Engineer: The target is a MarR family transcriptional regulator from Gammaproteobacteria: MTTPQTPTLDNQLCFALYSASNAVIRLYRPLLEPFDLTYPQFLVMLALWQADNVPLKALSQRTRLDPGTITPIVKRLEAKGLLTRQSDADDERVKRVALTDAGRAIQAPLFEAHRCLYESMNPDKAALESLRQQCLGLLDQINRRLEP

The starting antibody Fv, heavy (HC) and light (LC) chains each numbered sequentially, is: VH: DVQLQESGPSLVKPSQTLSLTCSVTGDSKSLIILSWIRKFPGNRLEYMGYVMLRGYPNYNPSLKSRISITRDTSKNQYYLDLNSVTTEDTATYYCANMALGYWGQGTLVTVSA VL: DIVLTQSPATLSVTPGNSVSLSCRASQSVGKNLHWYQQKSHESPRLLIKYASERASGIPSRFSGSGSGTDFTLSINSVETEDFGMYFCQQDYKVPYTFGGGTKLEIK

Folding the sequences together gives this model.
Amino acid sequence: MTTPQTPTLDNQLCFALYSASNAVIRLYRPLLEPFDLTYPQFLVMLALWQADNVPLKALSQRTRLDPGTITPIVKRLEAKGLLTRQSDADDERVKRVALTDAGRAIQAPLFEAHRCLYESMNPDKAALESLRQQCLGLLDQINRRLEP
Amino acid sequence: DVQLQESGPSLVKPSQTLSLTCSVTGDSKSLIILSWIRKFPGNRLEYMGYVMLRGYPNYNPSLKSRISITRDTSKNQYYLDLNSVTTEDTATYYCANMALGYWGQGTLVTVSA
Amino acid sequence: DIVLTQSPATLSVTPGNSVSLSCRASQSVGKNLHWYQQKSHESPRLLIKYASERASGIPSRFSGSGSGTDFTLSINSVETEDFGMYFCQQDYKVPYTFGGGTKLEIK
């Protein structure tokens, strides 16, 4: 166990993560603006492009957005014509979320723009992958401590 | 329903700019992406490029120095400009939303002196 | 650019028989492969989207299969209205590309 340091803004892991996350979201703004998407809306679309026609609860779990947060996002995307919400055929209490043709059609243009941005930065791909795994590991460790 | 219709000149001289308009009627809220495609003599289709809701275009690299695709949201119209044309640009030009299967009827443009 | 190679270039068939048209991509396009029909003096008509989904209003005698690099359009019991050109098209990677086409004609 390491000895605690005097807290400064520069030595806080939480500030580093907060700042890096905000910077990534700002980096995505010009990428997402042509599609009229916010970053949380983009995360929902990413999840649906991977697995379409899923219960809202499954989408909430996949995106790590609680029901109070994800429901307004999904309603907004439906109003834009990118997805629909429908009652499950077997259980009308279950709401399912599915892409429209318009929602499916924007995947390839968005992925091309994303690829162009990524390659223009000439990133160290191995370092970015390592960082992603470290962030997921930290998240998993914290989530275990928060569960009974 | 949505209808698309191309309009513009049927004859253009070499070295001039080919300019076409795509007019959209009907419920167009799902037309996030509008594409231009051309069909050459001999039935070869070429994807030329697209423009998105906020007018951000993407062009086929083979045309990138000569092509412009733009949108006027107030008129519900989309435009294609192709600079410095040659007889090899003779084709039938289409505007389309390919994902939804909406195509204009096409307009034949001949490039000839 | 992703090259789509269609074969055969021309396919002669007697109405009532079934045919298969091939499209091969130079690299994987996943399921982002679509099929169009174009008759003389008409605009392209979307038949199959995402390799296997029939577009709205398309008769059930049309079906599609495949993923990655190898794709097939099947027409069961060809009707006289089915003669014309058939194109595959990919929207996996820009620039989007079309195949060279297969002409379906009466035998």

Analyst: All structures and outcomes here are computed, not measured.

Engineer: The first design combines LC p.Lys49Gly and p.Tyr92Ile. Framework Lys49 forms a salt bridge with target Asp101, near the like-charged Arg104, while Tyr92 grazes target Ala108. What happens?

Analyst: It is a poorer predicted binder, with no reliable pose, so the start remains the reference. Glycine cannot keep the salt bridge, which may explain it.

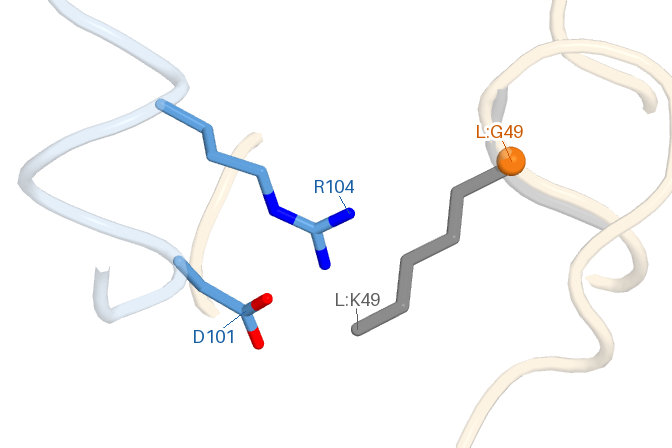
LC p.Lys49Gly overlaid on the reference pose by target Asp101 and Arg104, with old side chains gray, new orange and target residues blue. Each close-up shows one of several predicted models, with close polar atoms joined by dashes; the text follows the consensus of the predictions, so the two can differ.

Engineer: What about HC p.Ile32Asn, p.Leu53Phe and p.Tyr56Gln? Ile32 rests on target Ile106, Leu53 brushes Pro34 and Asp36, and Tyr56 lies against Pro34.

Analyst: They make a poorer predicted binder, uncertainly placed. Small or flexible amides may cover those nonpolar target residues badly.

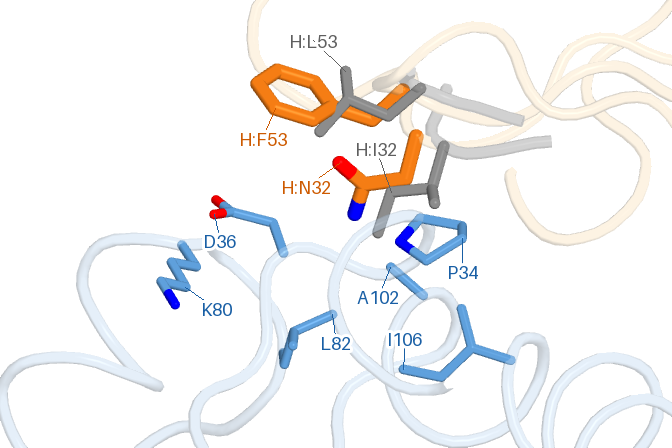
HC p.Ile32Asn and p.Leu53Phe with target Pro34, Asp36 and Ile106.

Engineer: Next come HC p.Ser30Asp and LC p.Tyr50Asn. Ser30 just reaches target Ala102, and Tyr50 leans on target Arg104.

Analyst: This too is a poorer predicted binder, and its pose is unclear. Asparagine lacks a ring to lay against arginine, though the added negative charge could also matter.

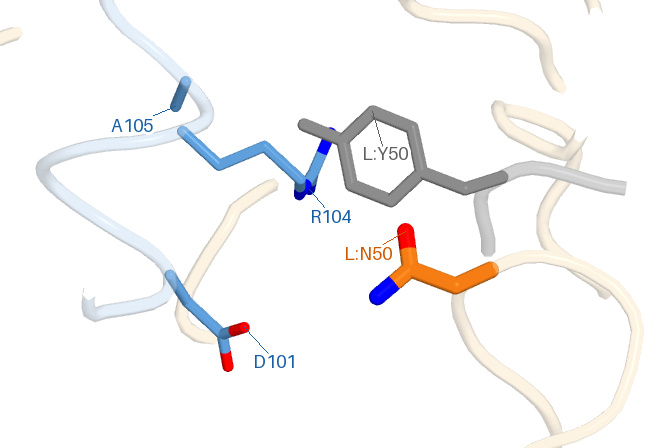
LC p.Tyr50Asn with target Asp101, Arg104 and Ala105.

Engineer: And HC p.Ile32Lys with LC p.Asn32His? The isoleucine contacts target Ile106, while the asparagine has no consistent partner.

Analyst: That is a better predicted binder and becomes the reference. HC Lys32 hydrogen-bonds to the backbone of target Lys80, and LC His32 skims target Arg104 and Gln107. Lysine's reach plausibly supplies a bond that the shorter asparagine could not, but the histidine may contribute.

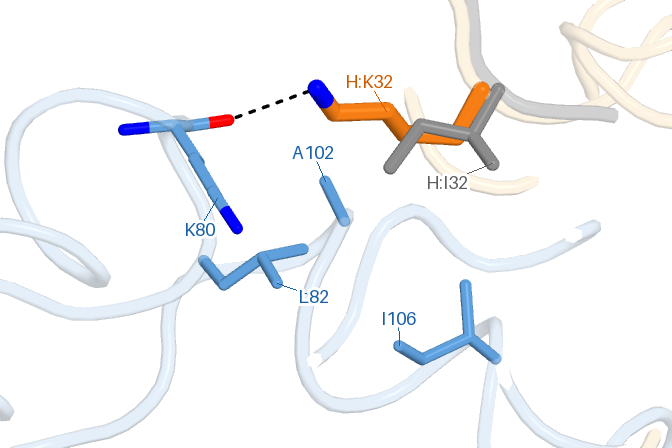
HC p.Ile32Lys with target Lys80, Leu82 and Ile106.

Engineer: Now take HC p.Ile33Phe with LC p.Lys49Leu and p.Tyr50Ser. Ile33 sits on target Ile106 and Pro109, Lys49 pairs with Asp101, and Tyr50 covers Arg104.

Analyst: The result is a far poorer predicted binder with no dependable pose. Phenylalanine may crowd the target helix, while the LC loses both a charge and a ring.

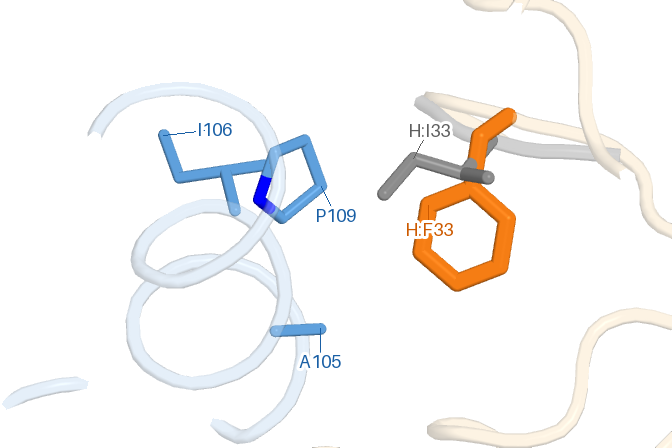
HC p.Ile33Phe overlaid on the reference pose by target Ala105, Ile106 and Pro109.

Engineer: How do LC p.Tyr50Asp and p.Glu53Trp fare? Both original residues meet target Arg104, Glu53 through a salt bridge, despite the like-charged Asp101 nearby.

Analyst: They give a much poorer predicted binder that cannot be placed with confidence. Both Arg104 partners are gone, and the new aspartate might be repelled by target Asp101.

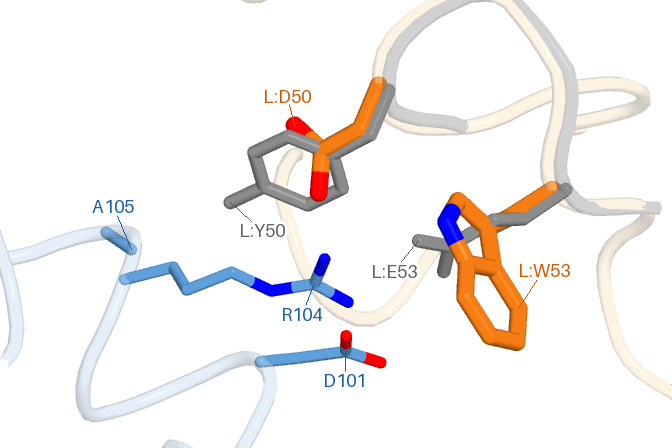
LC p.Tyr50Asp and p.Glu53Trp overlaid on the reference pose by target Asp101 and Arg104.

Engineer: Consider HC p.Tyr50Phe with LC p.Glu53Tyr and p.Tyr92Trp. HC Tyr50 presses on target Pro109, Glu53 bridges to Arg104, and Tyr92 brushes Ala108.

Analyst: It is a poorer predicted binder, with an unresolved pose. The HC mutation removes only a hydroxyl, so the lost salt bridge or the bulkier tryptophan seems likelier to matter.

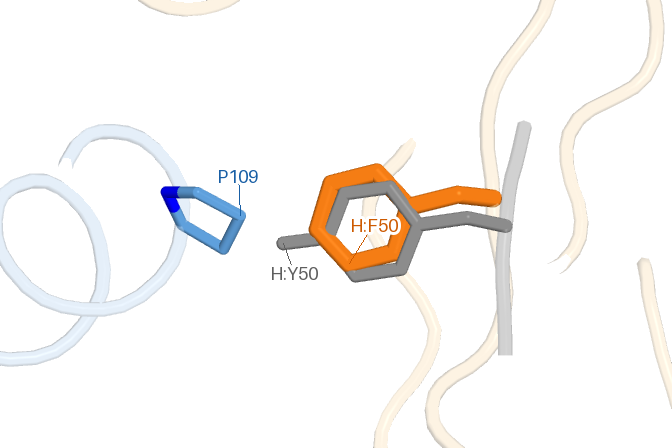
HC p.Tyr50Phe with target Pro109.

Engineer: What of HC p.Arg54Asp and p.Tyr56Trp with LC p.Tyr50His? Arg54 forms salt bridges with target Glu33 and Asp36 and hydrogen-bonds to the Glu33 backbone. Tyr56 touches target Pro34, and LC Tyr50 touches Arg104.

Analyst: This is a far poorer predicted binder, lacking a trustworthy pose. Aspartate facing two acidic residues suggests repulsion, though the ring changes could add to the loss.

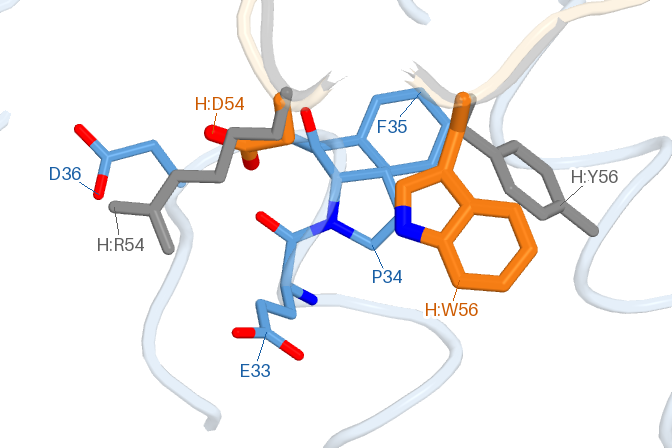
HC p.Arg54Asp and p.Tyr56Trp overlaid on the reference pose by target Glu33, Pro34 and Asp36.

Engineer: Then there are HC p.Asn58Pro and LC p.Tyr50Met. Asn58 lightly touches target Glu112, and Tyr50 lies along target Arg104.

Analyst: They yield a much poorer predicted binder of uncertain placement. Proline may distort CDR-H2, and methionine offers the arginine no flat face.

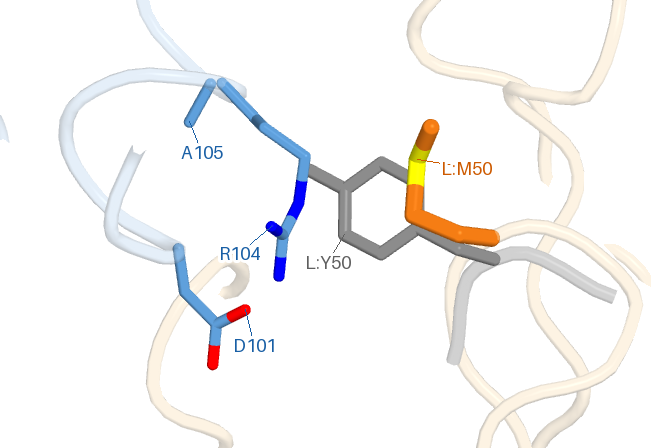
LC p.Tyr50Met with target Asp101, Arg104 and Ala105.

Engineer: Suppose LC p.Tyr50His, at the target Arg104 contact, comes with HC p.Arg54Lys and p.Leu100Phe. Arg54 bridges to target Glu33 and Asp36, and Leu100 grazes Asp101.

Analyst: That is a comparable predicted binder, so the reference stays. LC His50 still rests on target Arg104, suggesting that another ring can serve. HC Lys54 loses the salt bridges but touches target Pro34, Phe100 meets Asp101 and Ala102, and Ile33 gains Ala105. Gains and losses may cancel.

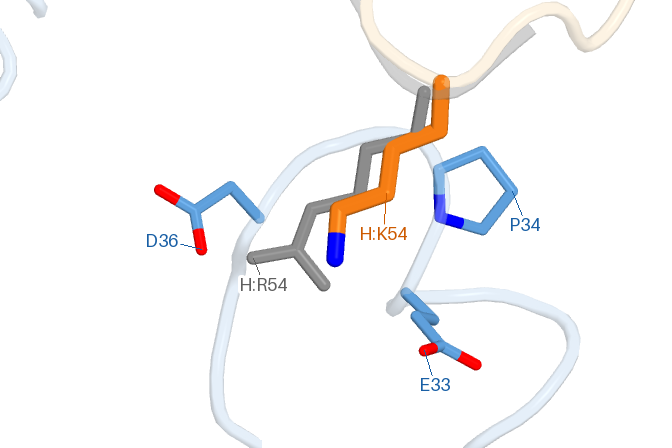
HC p.Arg54Lys with target Glu33, Pro34 and Asp36.

Engineer: What happens with HC p.Met98Leu and LC p.Asp91Ser? Met98, in CDR-H3, makes no lasting target contact, and Asp91, in CDR-L3, only brushes target Ala108.

Analyst: The design is a better predicted binder, and both mutations carry forward. Leu98 stays clear of the target and Ser91 still skims Ala108, so contacts do not explain the gain. Removing a charge near the interface might help.

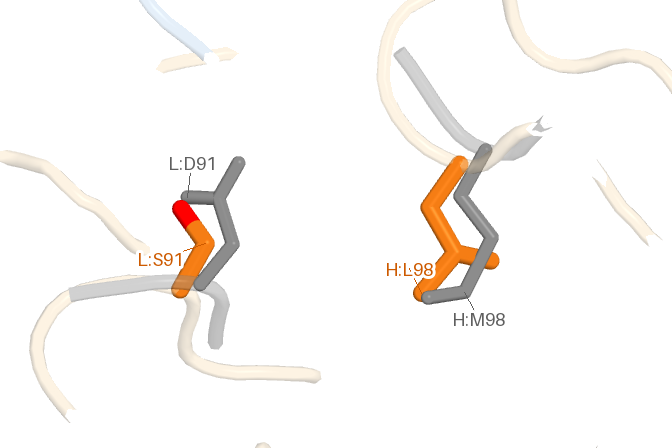
HC p.Met98Leu and LC p.Asp91Ser, with no target residue close enough to draw.

Engineer: And HC p.Leu53Val with LC p.Ser52Thr? Neither original residue consistently reaches the target in this reference.

Analyst: It is a similar predicted binder, and the reference holds. The replacements are conservative and make no steady contact either, which probably explains why little changes.

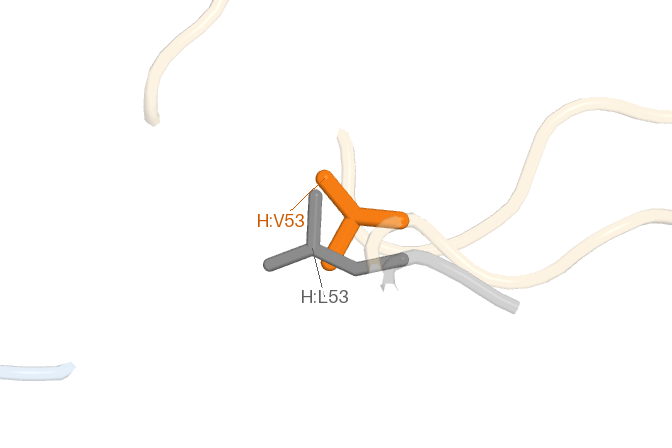
HC p.Leu53Val, with no target residue close enough to draw.

Engineer: How about HC p.Arg54Ser and p.Tyr56Met, along with LC p.Ser52Thr? Arg54 pairs with target Glu33 and Asp36, it and Tyr56 both touch Pro34, and Ser52 has no partner.

Analyst: These make a better predicted binder, the new reference. Ser54 sits against target Pro34 and hydrogen-bonds to its backbone, while Met56 spans Pro34 and Phe35. Thr52 remains out of contact and was in the previous, neutral design, so the HC pair probably accounts for the gain. A closer fit may outweigh the lost salt bridges.

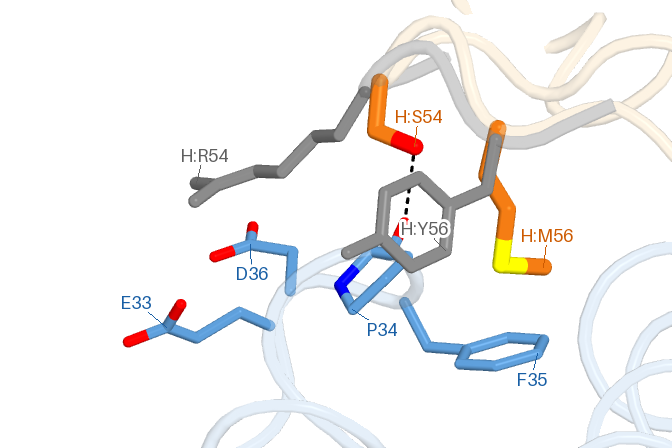
HC p.Arg54Ser and p.Tyr56Met with target Glu33, Pro34, Phe35 and Asp36.

Engineer: What about HC p.Leu53Val with LC p.Gly30Asn and p.Lys93Glu? Only Lys93 touches the target, faintly, at Ala108.

Analyst: This is a roughly equal predicted binder, and the reference is kept. Glu93 still grazes target Ala108, the other two make no steady contact, and LC Val94 loses its packing on Ala108. These positions seem peripheral enough to tolerate even a charge reversal.

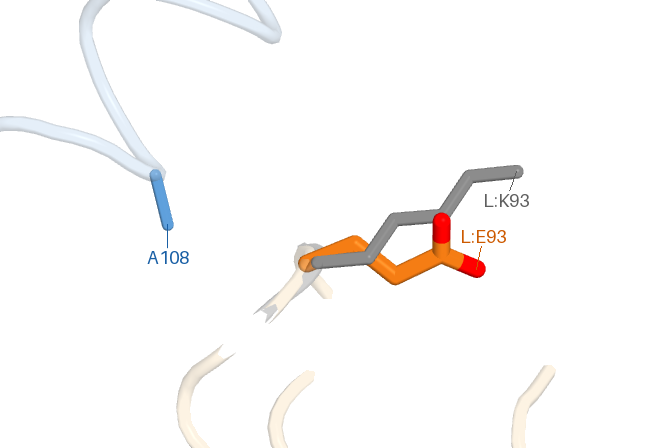
LC p.Lys93Glu with target Ala108.

Engineer: Which design is best overall?

Analyst: The one carrying HC p.Ile32Lys, p.Arg54Ser, p.Tyr56Met and p.Met98Leu with LC p.Asn32His, p.Ser52Thr and p.Asp91Ser. It is a far better predicted binder than the start, with moderate confidence in its modelled interface.

Its sequence is: VH: DVQLQESGPSLVKPSQTLSLTCSVTGDSKSLKILSWIRKFPGNRLEYMGYVMLSGMPNYNPSLKSRISITRDTSKNQYYLDLNSVTTEDTATYYCANLALGYWGQGTLVTVSA VL: DIVLTQSPATLSVTPGNSVSLSCRASQSVGKHLHWYQQKSHESPRLLIKYATERASGIPSRFSGSGSGTDFTLSINSVETEDFGMYFCQQSYKVPYTFGGGTKLEIK

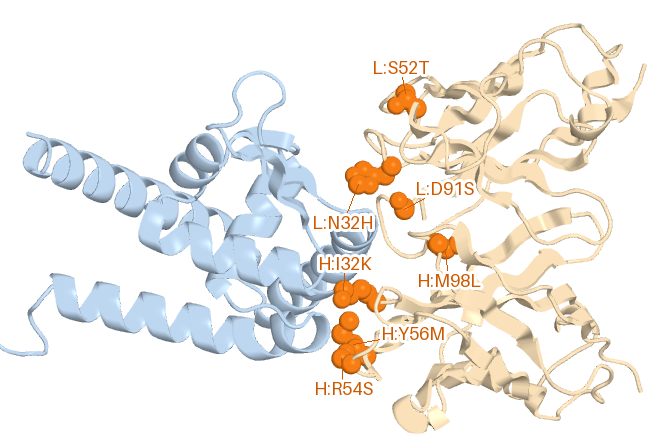
The final complex, target pale blue and binder pale orange, with side chains that differ from the start as orange spheres.

Engineer: So what does this target want from a binder?

Analyst: The predictions favor nonpolar packing along its helices, supported by backbone hydrogen bonds. HC Ile33 covers target Ile106, HC Tyr50 covers Pro109, HC Met52 and Met56 meet Phe35, and LC Val94 and Tyr96 meet Ala108. A long donor, HC Lys32, reaches the target Lys80 backbone while resting on Leu82, and a small one, HC Ser54, suits Pro34.

At target Asp101 and Arg104, they favor opposite charges, LC Lys49 and Glu53, plus a ring at LC position 50. They disfavor losing those partners, and possibly an acid at HC 54, extra bulk at HC 33 or proline at HC 58. Mutations always came in groups, so each single-position preference is an inference.